# Tuning an antibody Fv against L-rhamnose mutarotase

The surface covered by this antibody Fv was a largely helical patch of L-rhamnose mutarotase from Clostridia, where charged side chains lay among small and aliphatic ones. All structures and binding outcomes described here were computed, and none was measured.

Target sequence: MEKYTWRAVIKEGMKEEYIRRHDAIWPEMVEVLKEAGVCNYTIWCDGNDLFGYYECEKGLVHALKVQAESEVVARWDISMEPIMTMFQEKPEQVFFLE

Starting Fv: VH: QVQLVQSGAEVKKPGSSVKVSCKASGYSITGYFQHWVRQAPGQGLEWIGYIWLLVDDTEYNQKFKDKATITADESTNTAYMELSSLRSEDTAVYYCARSKAYIDYWGQGTLVTVSS VL: DIQMTQSPSTLSASVGDRVTITCSASSSVKNVHWYQQKPGKAPKLLIYTTSKLFSGVPARFSGSGSGTEFTLTISSLQPDDFATYYCHQNNNRPWTFGQGTKVEVK

A model of the two together, with the target as the first chain:
């Protein structure tokens, strides 16, 4: 199963708001992630550093394309601009154990 | 400032081919869908297809899949569309455009005229 | 293919008029986007995601609708608004535009 990882940083003072928004994640956002085939999605926070990981039941290209074309994801990303900054370079996998 | 600048107008004979360029500035083309849209004289807009370099994904409107070939070059930040086996009904203005969830910016258009 | 049908095809109006353009989809779509095009120019985005104004678009433009019926409204037509307007769906392949509505001087 293909995997996707991302990194971000929470803007100064915004950690509680970040958590609060994910605790109250939009039902529309959950629907888009399901359509994209996203599963086992976890986001980890160390200080203000974020690391996201998910798996792609329908393949990575499908997952990325559904999200990139989604107006819900576009609206979510705009809403999160004052909260966090996404890194453009993606982490590489350096170890895997089945 | 996002900008898409297309190559100049072309006059072509039937049976030939043409390649139109679309140079992007103010963003990296790799992260956006790069579309081509045509507008025949006095007509509306028709979607031709796109390329998305991030995952090397290309899709075409079935109407154009044997007519158009869409490519891009990340190093020059430029998208291309080649039209083959030109006929008089291929005479149109061809626009490039970018999108994520929706098209937000367009090139200025390239008039391709096919006449004998 | 989802056919997008605009009404009217041509509209004669005066400065200050309230203008309404409708866009009907042959099957349900999540959203439409609206573009303005002047002669010899590329289309410009006005309204994205049915109702949201694109950056720099005057507040006299508004959009609404859902399902198969969508509307673009200009609350008080200005001289700069004489143009052709297109709705666009990107819900299903191939992506399609309406045939256009030309708004012209009465």
């Amino acid at each position: 199963m293909e995997k996707y990882t991302w990194r971000a940083v929470i803007k100064e003072g915004m950690k509680e708001e970040y958590i609060r928004r994910h605790d109250a994640i939009w039902p529309e956002m959950v629907e888009v992630l399901k359509e994209a085939g996203v599963c086992n999605y976890t986001i980890w926070c160390d200080g203000n550093d974020l690391f996201g990981y998910y798996e792609c039941e329908k393949g990575l290209v499908h997952a990325l394309k559904v999200q990139a074309e989604s107006e819900v994801v576009a609206r979510w990303d705009i809403s999160m601009e004052p909260i966090m900054t996404m890194f453009q370079e993606k982490p590489e996998q350096v170890f895997f154990l089945e | 400032q996002v900008q898409l600048v297309q190559s100049g107008a072309e006059v072509k004979k039937p049976g030939s081919s043409v390649k139109v360029s679309c140079k992007a500035s103010g963003y990296s083309i790799t992260g956006y869908f790069q579309h081509w849209v045509r507008q025949a004289p006095g007509q509306g807009l028709e979607w031709i297809g796109y390329i998305w370099l991030l995952v090397d994904d290309t899709e075409y409107n079935q109407k154009f899949k044997d007519k158009a070939t869409i490519t891009a070059d990340e190093s020059t930040n430029t998208a291309y569309m080649e039209l083959s086996s030109l006929r008089s009904e291929d005479t149109a203005v061809y626009y490039c455009a970018r999108s994520k969830a929706y098209i937000d910016y367009w090139g200025q258009g390239t008039l391709v005229t096919v006449s004998s | 293919d989802i056919q997008m049908t605009q009404s009217p095809s041509t509209l004669s109006a005066s400065v200050g008029d309230r203008v309404t353009i409708t866009c009907s989809a042959s099957s349900s779509v999540k959203n439409v986007h609206w573009y303005q095009q002047k002669p010899g120019k590329a289309p410009k985005l006005l309204i994205y995601t049915t109702s949201k104004l694109f950056s720099g678009v005057p507040a006299r433009f508004s959009g609404s609708g859902s399902g198969t019926e969508f509307t673009l409204t200009i609350s008080s037509l200005q001289p700069d608004d004489f143009a052709t307007y297109y709705c666009h769906q990107n819900n299903n392949r191939p992506w399609t535009f309406g045939q256009g509505t030309k708004v012209e001087v009465k």

Numbering runs sequentially along each chain and follows no antibody convention. Binder residues are marked VH or VL, and unmarked residues belong to the target.

In the starting model, VH Phe33, VH Trp52 and VH Val55 lay against the stretch from Val61 to Glu69. Lys65 formed salt bridges with VH Asp57 and VH Glu59 and a hydrogen bond with VH Tyr50. VH Ala101 made a backbone-to-backbone hydrogen bond with Ala68, while VL Asn31 and VL His33 hydrogen-bonded to Glu71.

Each candidate was built from the reference, the best design up to that point, and compared with it. Swaps were carried forward only when their candidate became the new reference.

## Candidate 1

The VH p.Trp52Arg/VH p.Ala101Tyr/VL p.Asn31His variant looked like a far worse binder than the reference in the prediction. No reliable complex emerged, so its contacts were unknown. VH Trp52 had covered Leu64, Lys65 and Ala68, and arginine may have brought unwelcome positive charge near that lysine. Tyrosine could also have crowded the close backbone approach at VH 101, and VL Asn31 was no longer there to bond with Glu71.

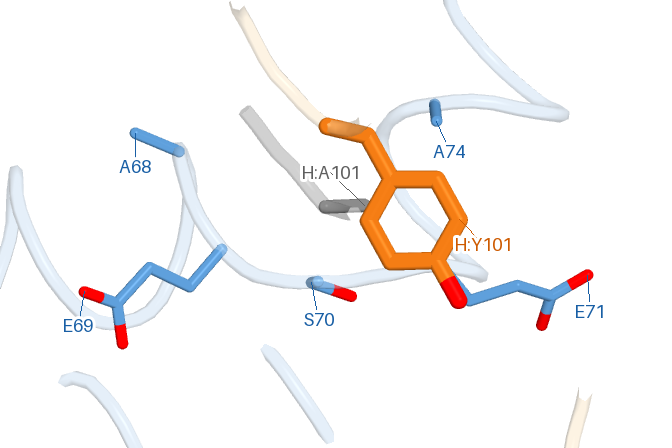
VH p.Ala101Tyr is shown with target Ala68, Glu69, Ser70, Glu71 and Ala74, with the old side chain in gray, the new one in orange and the target residues in blue. These views use one predicted model apiece and draw its polar contacts as dashes; the discussion ignores those that don't recur across predictions.

## Candidate 2

Against the target, the VH p.Lys100Thr/VL p.Asn31Tyr/VL p.His33Asn form was predicted to perform worse than the reference. Both VL hydrogen bonds to Glu71 disappeared: VL Tyr31 only grazed Glu69 and Glu71, and VL Asn33 made no lasting contact. VH 100 stayed marginal, but neighboring VH Ala101 lost its backbone bond to Ala68. These uncompensated losses probably explained the decline.

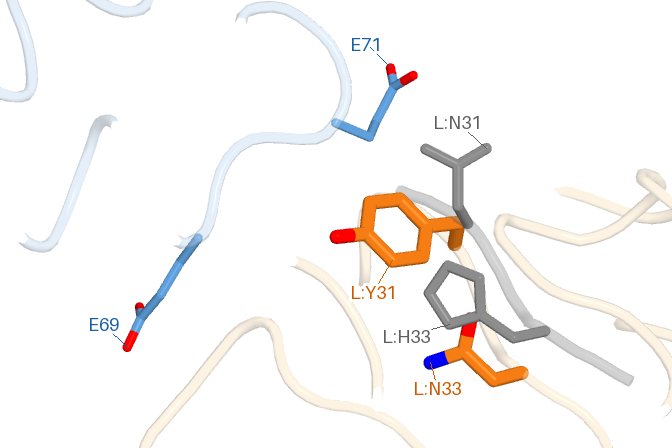
VL p.Asn31Tyr and VL p.His33Asn are shown with target Glu69 and Glu71.

## Candidate 3

VH p.Trp52Asp/VL p.Asn31Ser/VL p.His33Lys gave a worse predicted binder. VL Ser31 preserved the hydrogen bond to Glu71, and VL Lys33 formed a salt bridge with it. However, the Fv sat in a different pose, with VH Asp52 pairing with Arg21 where tryptophan had covered Leu64, Lys65 and Ala68. The new charge pairs apparently did not make up for that broad nonpolar contact.

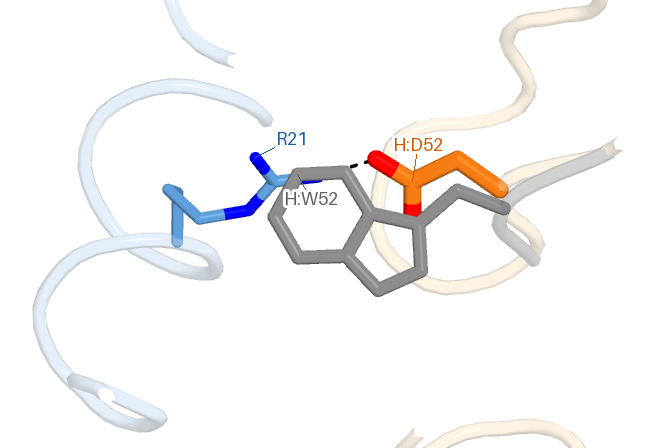
VH p.Trp52Asp is shown with target Arg21, with the earlier binder laid onto the new pose.

## Candidate 4

The VH p.Phe33Glu/VH p.Val55Tyr variant was modelled as a far worse binder than the reference. It could not be placed on the target with confidence. VH Phe33 had rested against Lys65, Ala68 and Glu69, so glutamate would have removed a ring and set a negative charge beside Glu69. Tyrosine may also have been too bulky where VH Val55 had met Val61.

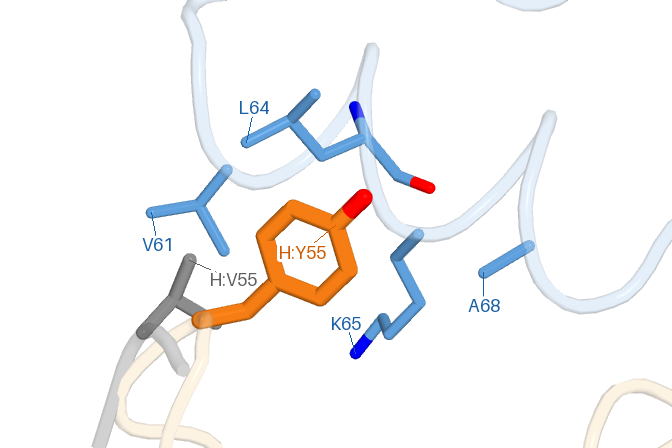
VH p.Val55Tyr is shown with target Val61, Leu64, Lys65 and Ala68, with the variant laid onto the earlier design's pose.

## Candidate 5

The VH p.Phe33Thr/VL p.Asn31Gln form was expected to perform far worse against the target than the reference. Again, no dependable pose was found. Threonine was probably too small to cover the surface beneath the VH Phe33 ring, although lengthening the VL Asn31 amide could also have disturbed its bond to Glu71.

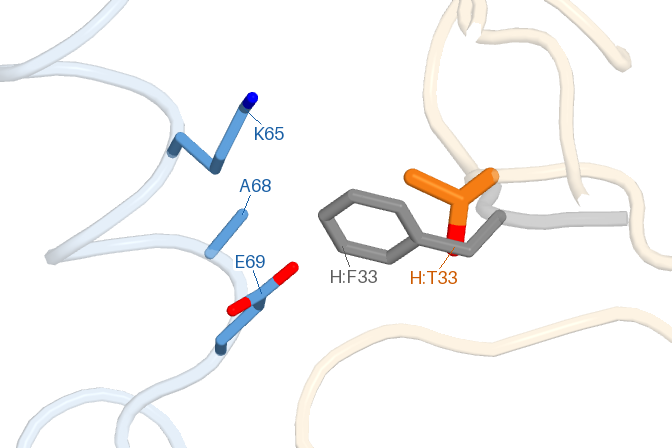
VH p.Phe33Thr is shown with target Lys65, Ala68 and Glu69.

## Candidate 6

VH p.Tyr102Arg/VL p.Lys30Arg yielded a better predicted binder and became the reference. VH Tyr102 had made no persistent contact, whereas arginine formed a salt bridge with Glu71. That carboxylate lost its contacts with VL Asn31 and VL His33, and the salt bridge from VL 30 to Glu35 faded to a faint touch. A long, positive partner for Glu71 was the likeliest source of the gain, though neither swap was tested alone.

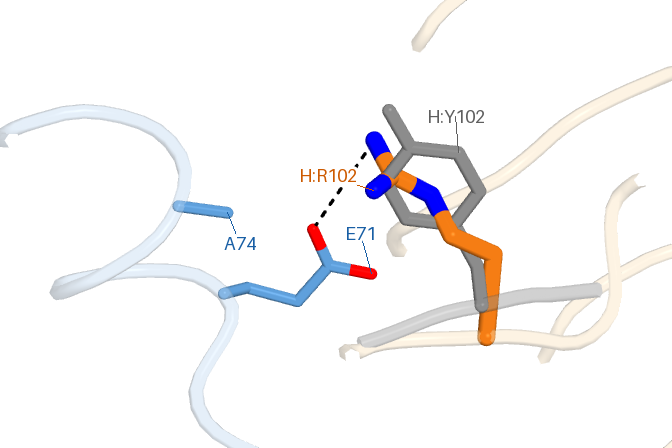
VH p.Tyr102Arg is shown with target Glu71 and Ala74.

## Candidate 7

In the model, the VH p.Ala101Arg/VL p.Thr49Lys variant looked like a far worse binder than the reference. VH Arg101 spread across Glu69, Ser70, Glu71 and Ala74 and made a salt bridge with Glu71, but the backbone bond to Ala68 was gone. VL Lys49 touched Glu71 without the hydrogen bond that threonine had made in the reference. Even relief of the like-charge approach between VL Lys52 and Arg75 did not compensate, suggesting that close, well-aligned hydrogen bonds mattered more than added charge.

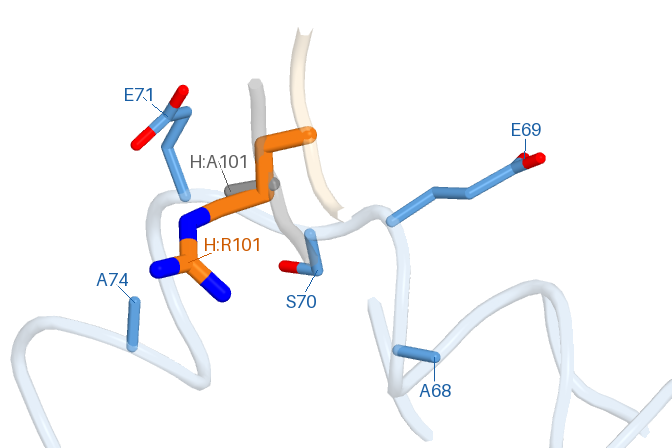
VH p.Ala101Arg is shown with target Ala68, Glu69, Ser70, Glu71 and Ala74.

## Candidate 8

Against the target, the VL p.Val29Ile/VL p.Arg93Lys form was predicted to perform on a par with the reference, and it was not retained. VL 29 had no stable target contact with either side chain. Lysine at VL 93 reproduced both the salt bridge to Glu69 and the unfavorable proximity to Lys65, so the interface chemistry was essentially unchanged.

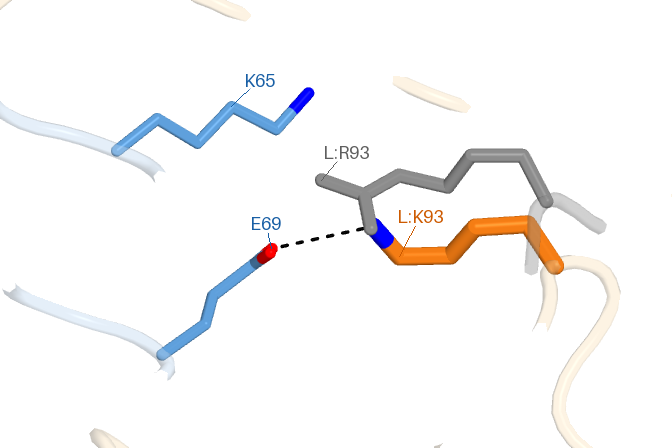
VL p.Arg93Lys is shown with target Lys65 and Glu69.

## Candidate 9

VH p.Phe33Arg/VH p.Tyr50Phe produced a far worse binder by prediction. No trustworthy complex was obtained. Arginine at VH 33 might have paired with Glu69, but it would also have approached Lys65 and given up the flat aromatic face. Phenylalanine at VH 50 lacked the hydroxyl that had bonded to Lys65, so both swaps plausibly harmed the same region.

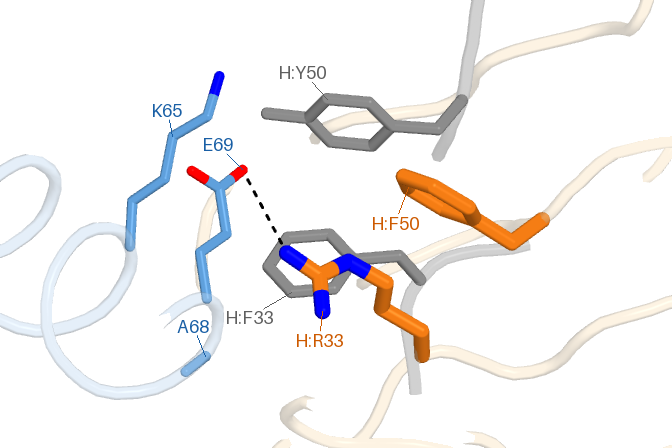
VH p.Phe33Arg and VH p.Tyr50Phe are shown with target Lys65, Ala68 and Glu69.

## Candidate 10

The VH p.Val55Pro/VL p.Arg30Leu variant was computed to be a far worse binder than the reference. Proline still met Val61, and VL Leu30 gave up only a slight contact with Glu35. The contacts did not explain so large a drop. Proline may have strained CDR-H2, since it restricts the backbone and lacks an amide hydrogen.

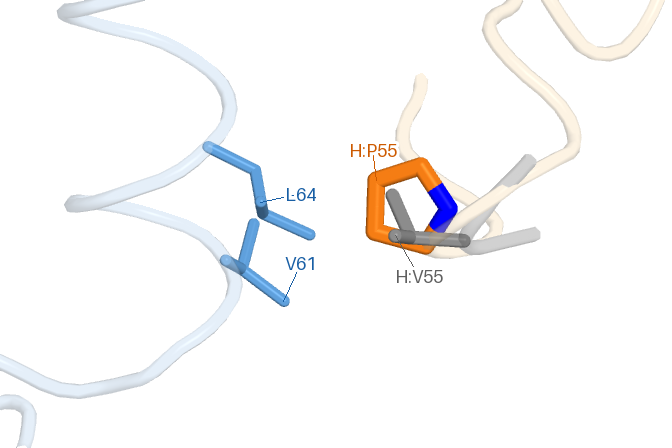
VH p.Val55Pro is shown with target Val61 and Leu64.

## Candidate 11

In the prediction, the VH p.Phe33Ile/VH p.Arg102Tyr form performed far worse against the target than the reference. Its position on the target was uncertain. Reverting VH 102 removed the charged partner of Glu71, but the starting design had adopted a pose with tyrosine there. This cast suspicion on VH Ile33, whose branched, nonpolar side chain may have been a poor substitute for a ring.

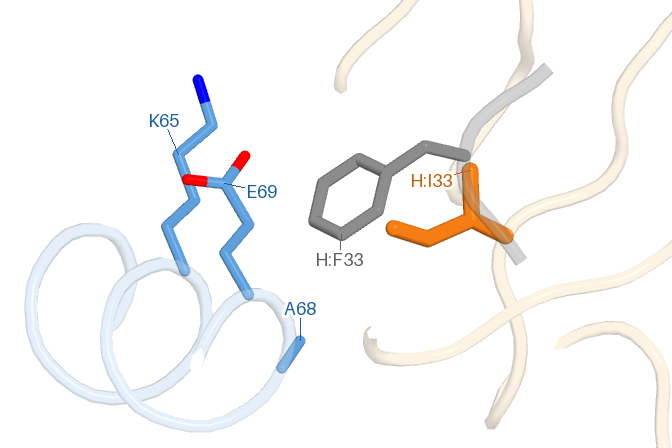
VH p.Phe33Ile is shown with target Lys65, Ala68 and Glu69.

## Candidate 12

VH p.Leu54Phe/VL p.Asn31Tyr gave a better predicted binder, which took over as the reference. Neither old side chain had held a target contact in the preceding reference. VH Phe54 now reached Tyr4, Leu64 and Lys90, while VL Tyr31 lay against Glu71, although VL Thr49 lost its hydrogen bond there. Both rings probably added useful buried surface. Unlike in candidate 2, VL Tyr31 displaced no asparagine hydrogen bond, and VH Arg102 was present to pair with Glu71.

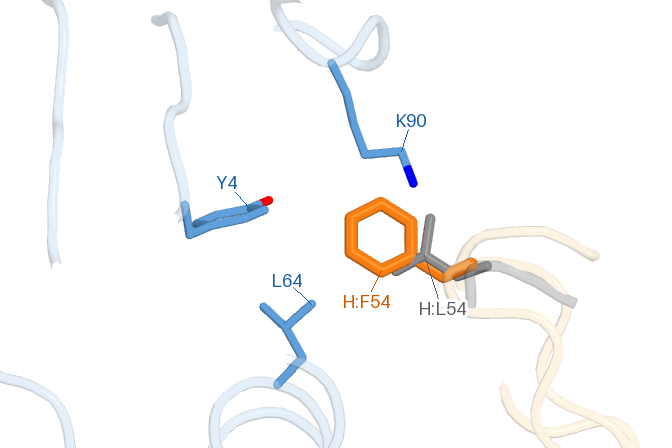
VH p.Leu54Phe is shown with target Tyr4, Leu64 and Lys90.

## Candidate 13

The VH p.Trp52Leu/VH p.Arg102Met variant looked, in the computation, like a far worse binder than the reference. Leucine only brushed Lys65 where tryptophan had spanned Leu64, Lys65 and Ala68. Methionine lost the salt bridge to Glu71, and the VH Ala101 backbone bond to Ala68 also vanished. VL Lys52 picked up a salt bridge to Glu71, but this apparently could not offset the combined losses.

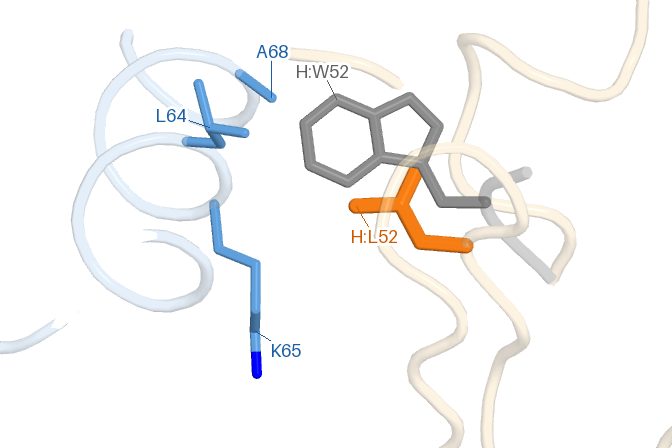
VH p.Trp52Leu is shown with target Leu64, Lys65 and Ala68.

## Candidate 14

Against the target, the VH p.Phe54Gln/VH p.Asp57Trp/VL p.Arg93Asn form was predicted to fare far worse than the reference. VH Gln54 lost the contacts with Tyr4, Leu64 and Lys90, and VL Asn93 lost the salt bridge to Glu69. VH Trp57 gave up the salt bridge to Lys65 and met Val61, which VH Val55 no longer touched. VH Tyr50 switched its hydrogen bond from Lys65 to Glu69.

VL Trp95 gained contact with Glu69, and VL Arg30 paired with Glu35. These additions seemed poor compensation for stripping Lys65 of polar partners and removing the VH 54 ring.

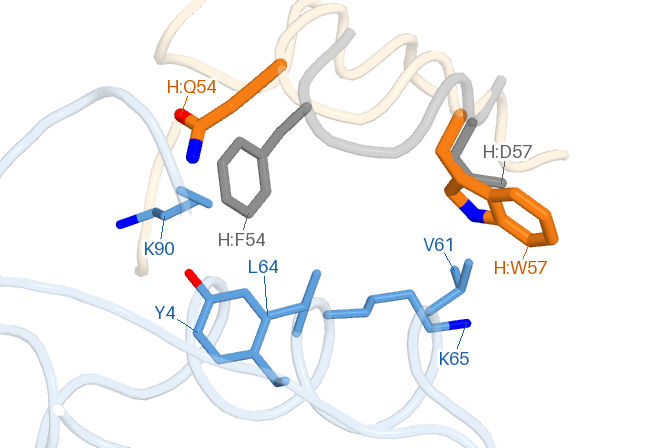
VH p.Asp57Trp and VH p.Phe54Gln are shown with target Tyr4, Val61, Leu64, Lys65 and Lys90.

## Candidate 15

VH p.Ile29Val/VH p.Phe33Tyr/VH p.Val55Ala made a better predicted binder and replaced the reference. VH Phe33 had lain against Ala68 and Glu69, and tyrosine kept the Glu69 contact while adding a hydrogen bond to it. VH Ala55 only skimmed Val61 and Leu64, loosening valine's contact with Val61, and VH 29 remained out of contact. Keeping the ring while adding a hydroxyl was the most plausible benefit, though the three swaps were not separated.

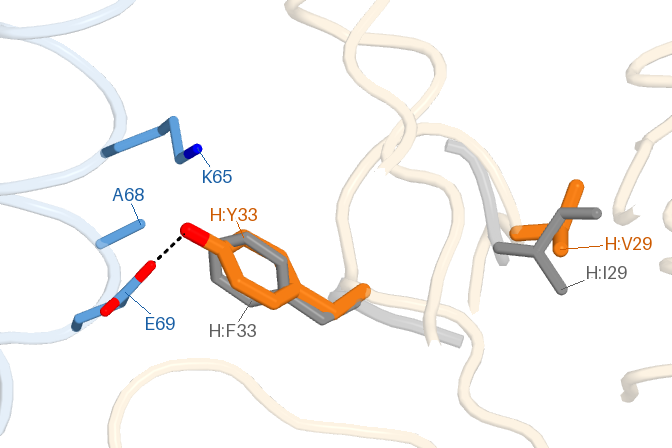
VH p.Phe33Tyr and VH p.Ile29Val are shown with target Lys65, Ala68 and Glu69.

## Candidate 16

The VH p.Ala101Arg/VL p.Tyr31Asn variant was modelled as a far worse binder than the reference. As in candidate 7, VH Arg101 gained a salt bridge to Glu71 and wider contact but forfeited the backbone bond to Ala68. VL Asn31 lost the ring's contact with Glu71. In return, VH Lys100 met Ala68, VL Thr49 regained its bond to Glu71, and VL Lys52 no longer lay near Arg75. The repeated pattern suggested that VH 101 needed to stay small, although arginine was never tried alone.

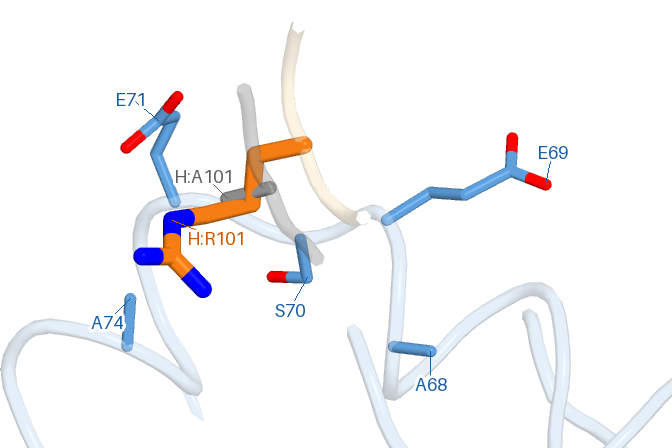
VH p.Ala101Arg is shown with target Ala68, Glu69, Ser70, Glu71 and Ala74.

## The final design

Candidate 15 was the best design overall, with a confidently modelled interface and far better predicted binding than the start. It carried VH p.Ile29Val/VH p.Phe33Tyr/VH p.Leu54Phe/VH p.Val55Ala/VH p.Tyr102Arg/VL p.Lys30Arg/VL p.Asn31Tyr.

Final Fv: VH: QVQLVQSGAEVKKPGSSVKVSCKASGYSVTGYYQHWVRQAPGQGLEWIGYIWLFADDTEYNQKFKDKATITADESTNTAYMELSSLRSEDTAVYYCARSKARIDYWGQGTLVTVSS VL: DIQMTQSPSTLSASVGDRVTITCSASSSVRYVHWYQQKPGKAPKLLIYTTSKLFSGVPARFSGSGSGTEFTLTISSLQPDDFATYYCHQNNNRPWTFGQGTKVEVK

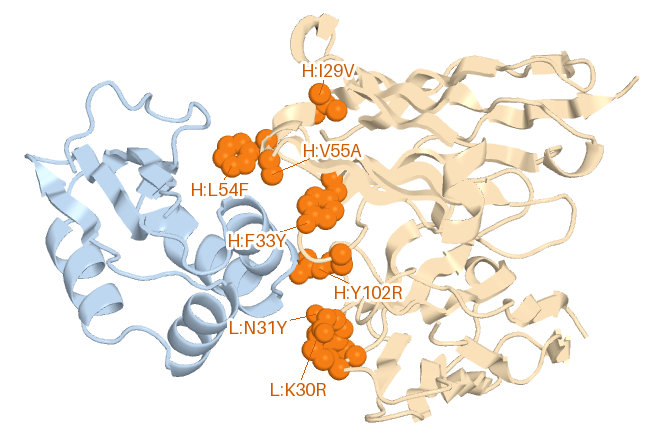
The whole final complex is shown with the target in pale blue, the binder in pale orange and the side chains that differ from the start as orange spheres.

## What this target wanted from a binder

The predictions favored aromatic coverage of the helical surface: tryptophan at VH 52 over Leu64, Lys65 and Ala68, and tyrosine at VH 33 bonding to Glu69. Phenylalanine at VH 54 extended that coverage to Tyr4 and Lys90, with a backbone hydrogen bond to Lys90 in the final model.

They also favored complementary partners for the exposed charges. Lys65 was served by acidic VH Asp57 and VH Glu59 and by the VH Tyr50 hydroxyl. Glu69 accepted arginine or lysine at VL 93, and Glu71 paired with arginine at VH 102 while lying against tyrosine at VL 31. A small alanine at VH 101 suited the backbone bond to Ala68.

Because swaps always came in groups, these preferences were inferences. The predictions argued against nonaromatic residues at VH 33 or VH 52, bulk at VH 101, tyrosine or proline at VH 55, and removing the polar partners of Lys65. They did not favor an extra salt bridge when it came at the expense of aromatic coverage or the backbone bond to Ala68.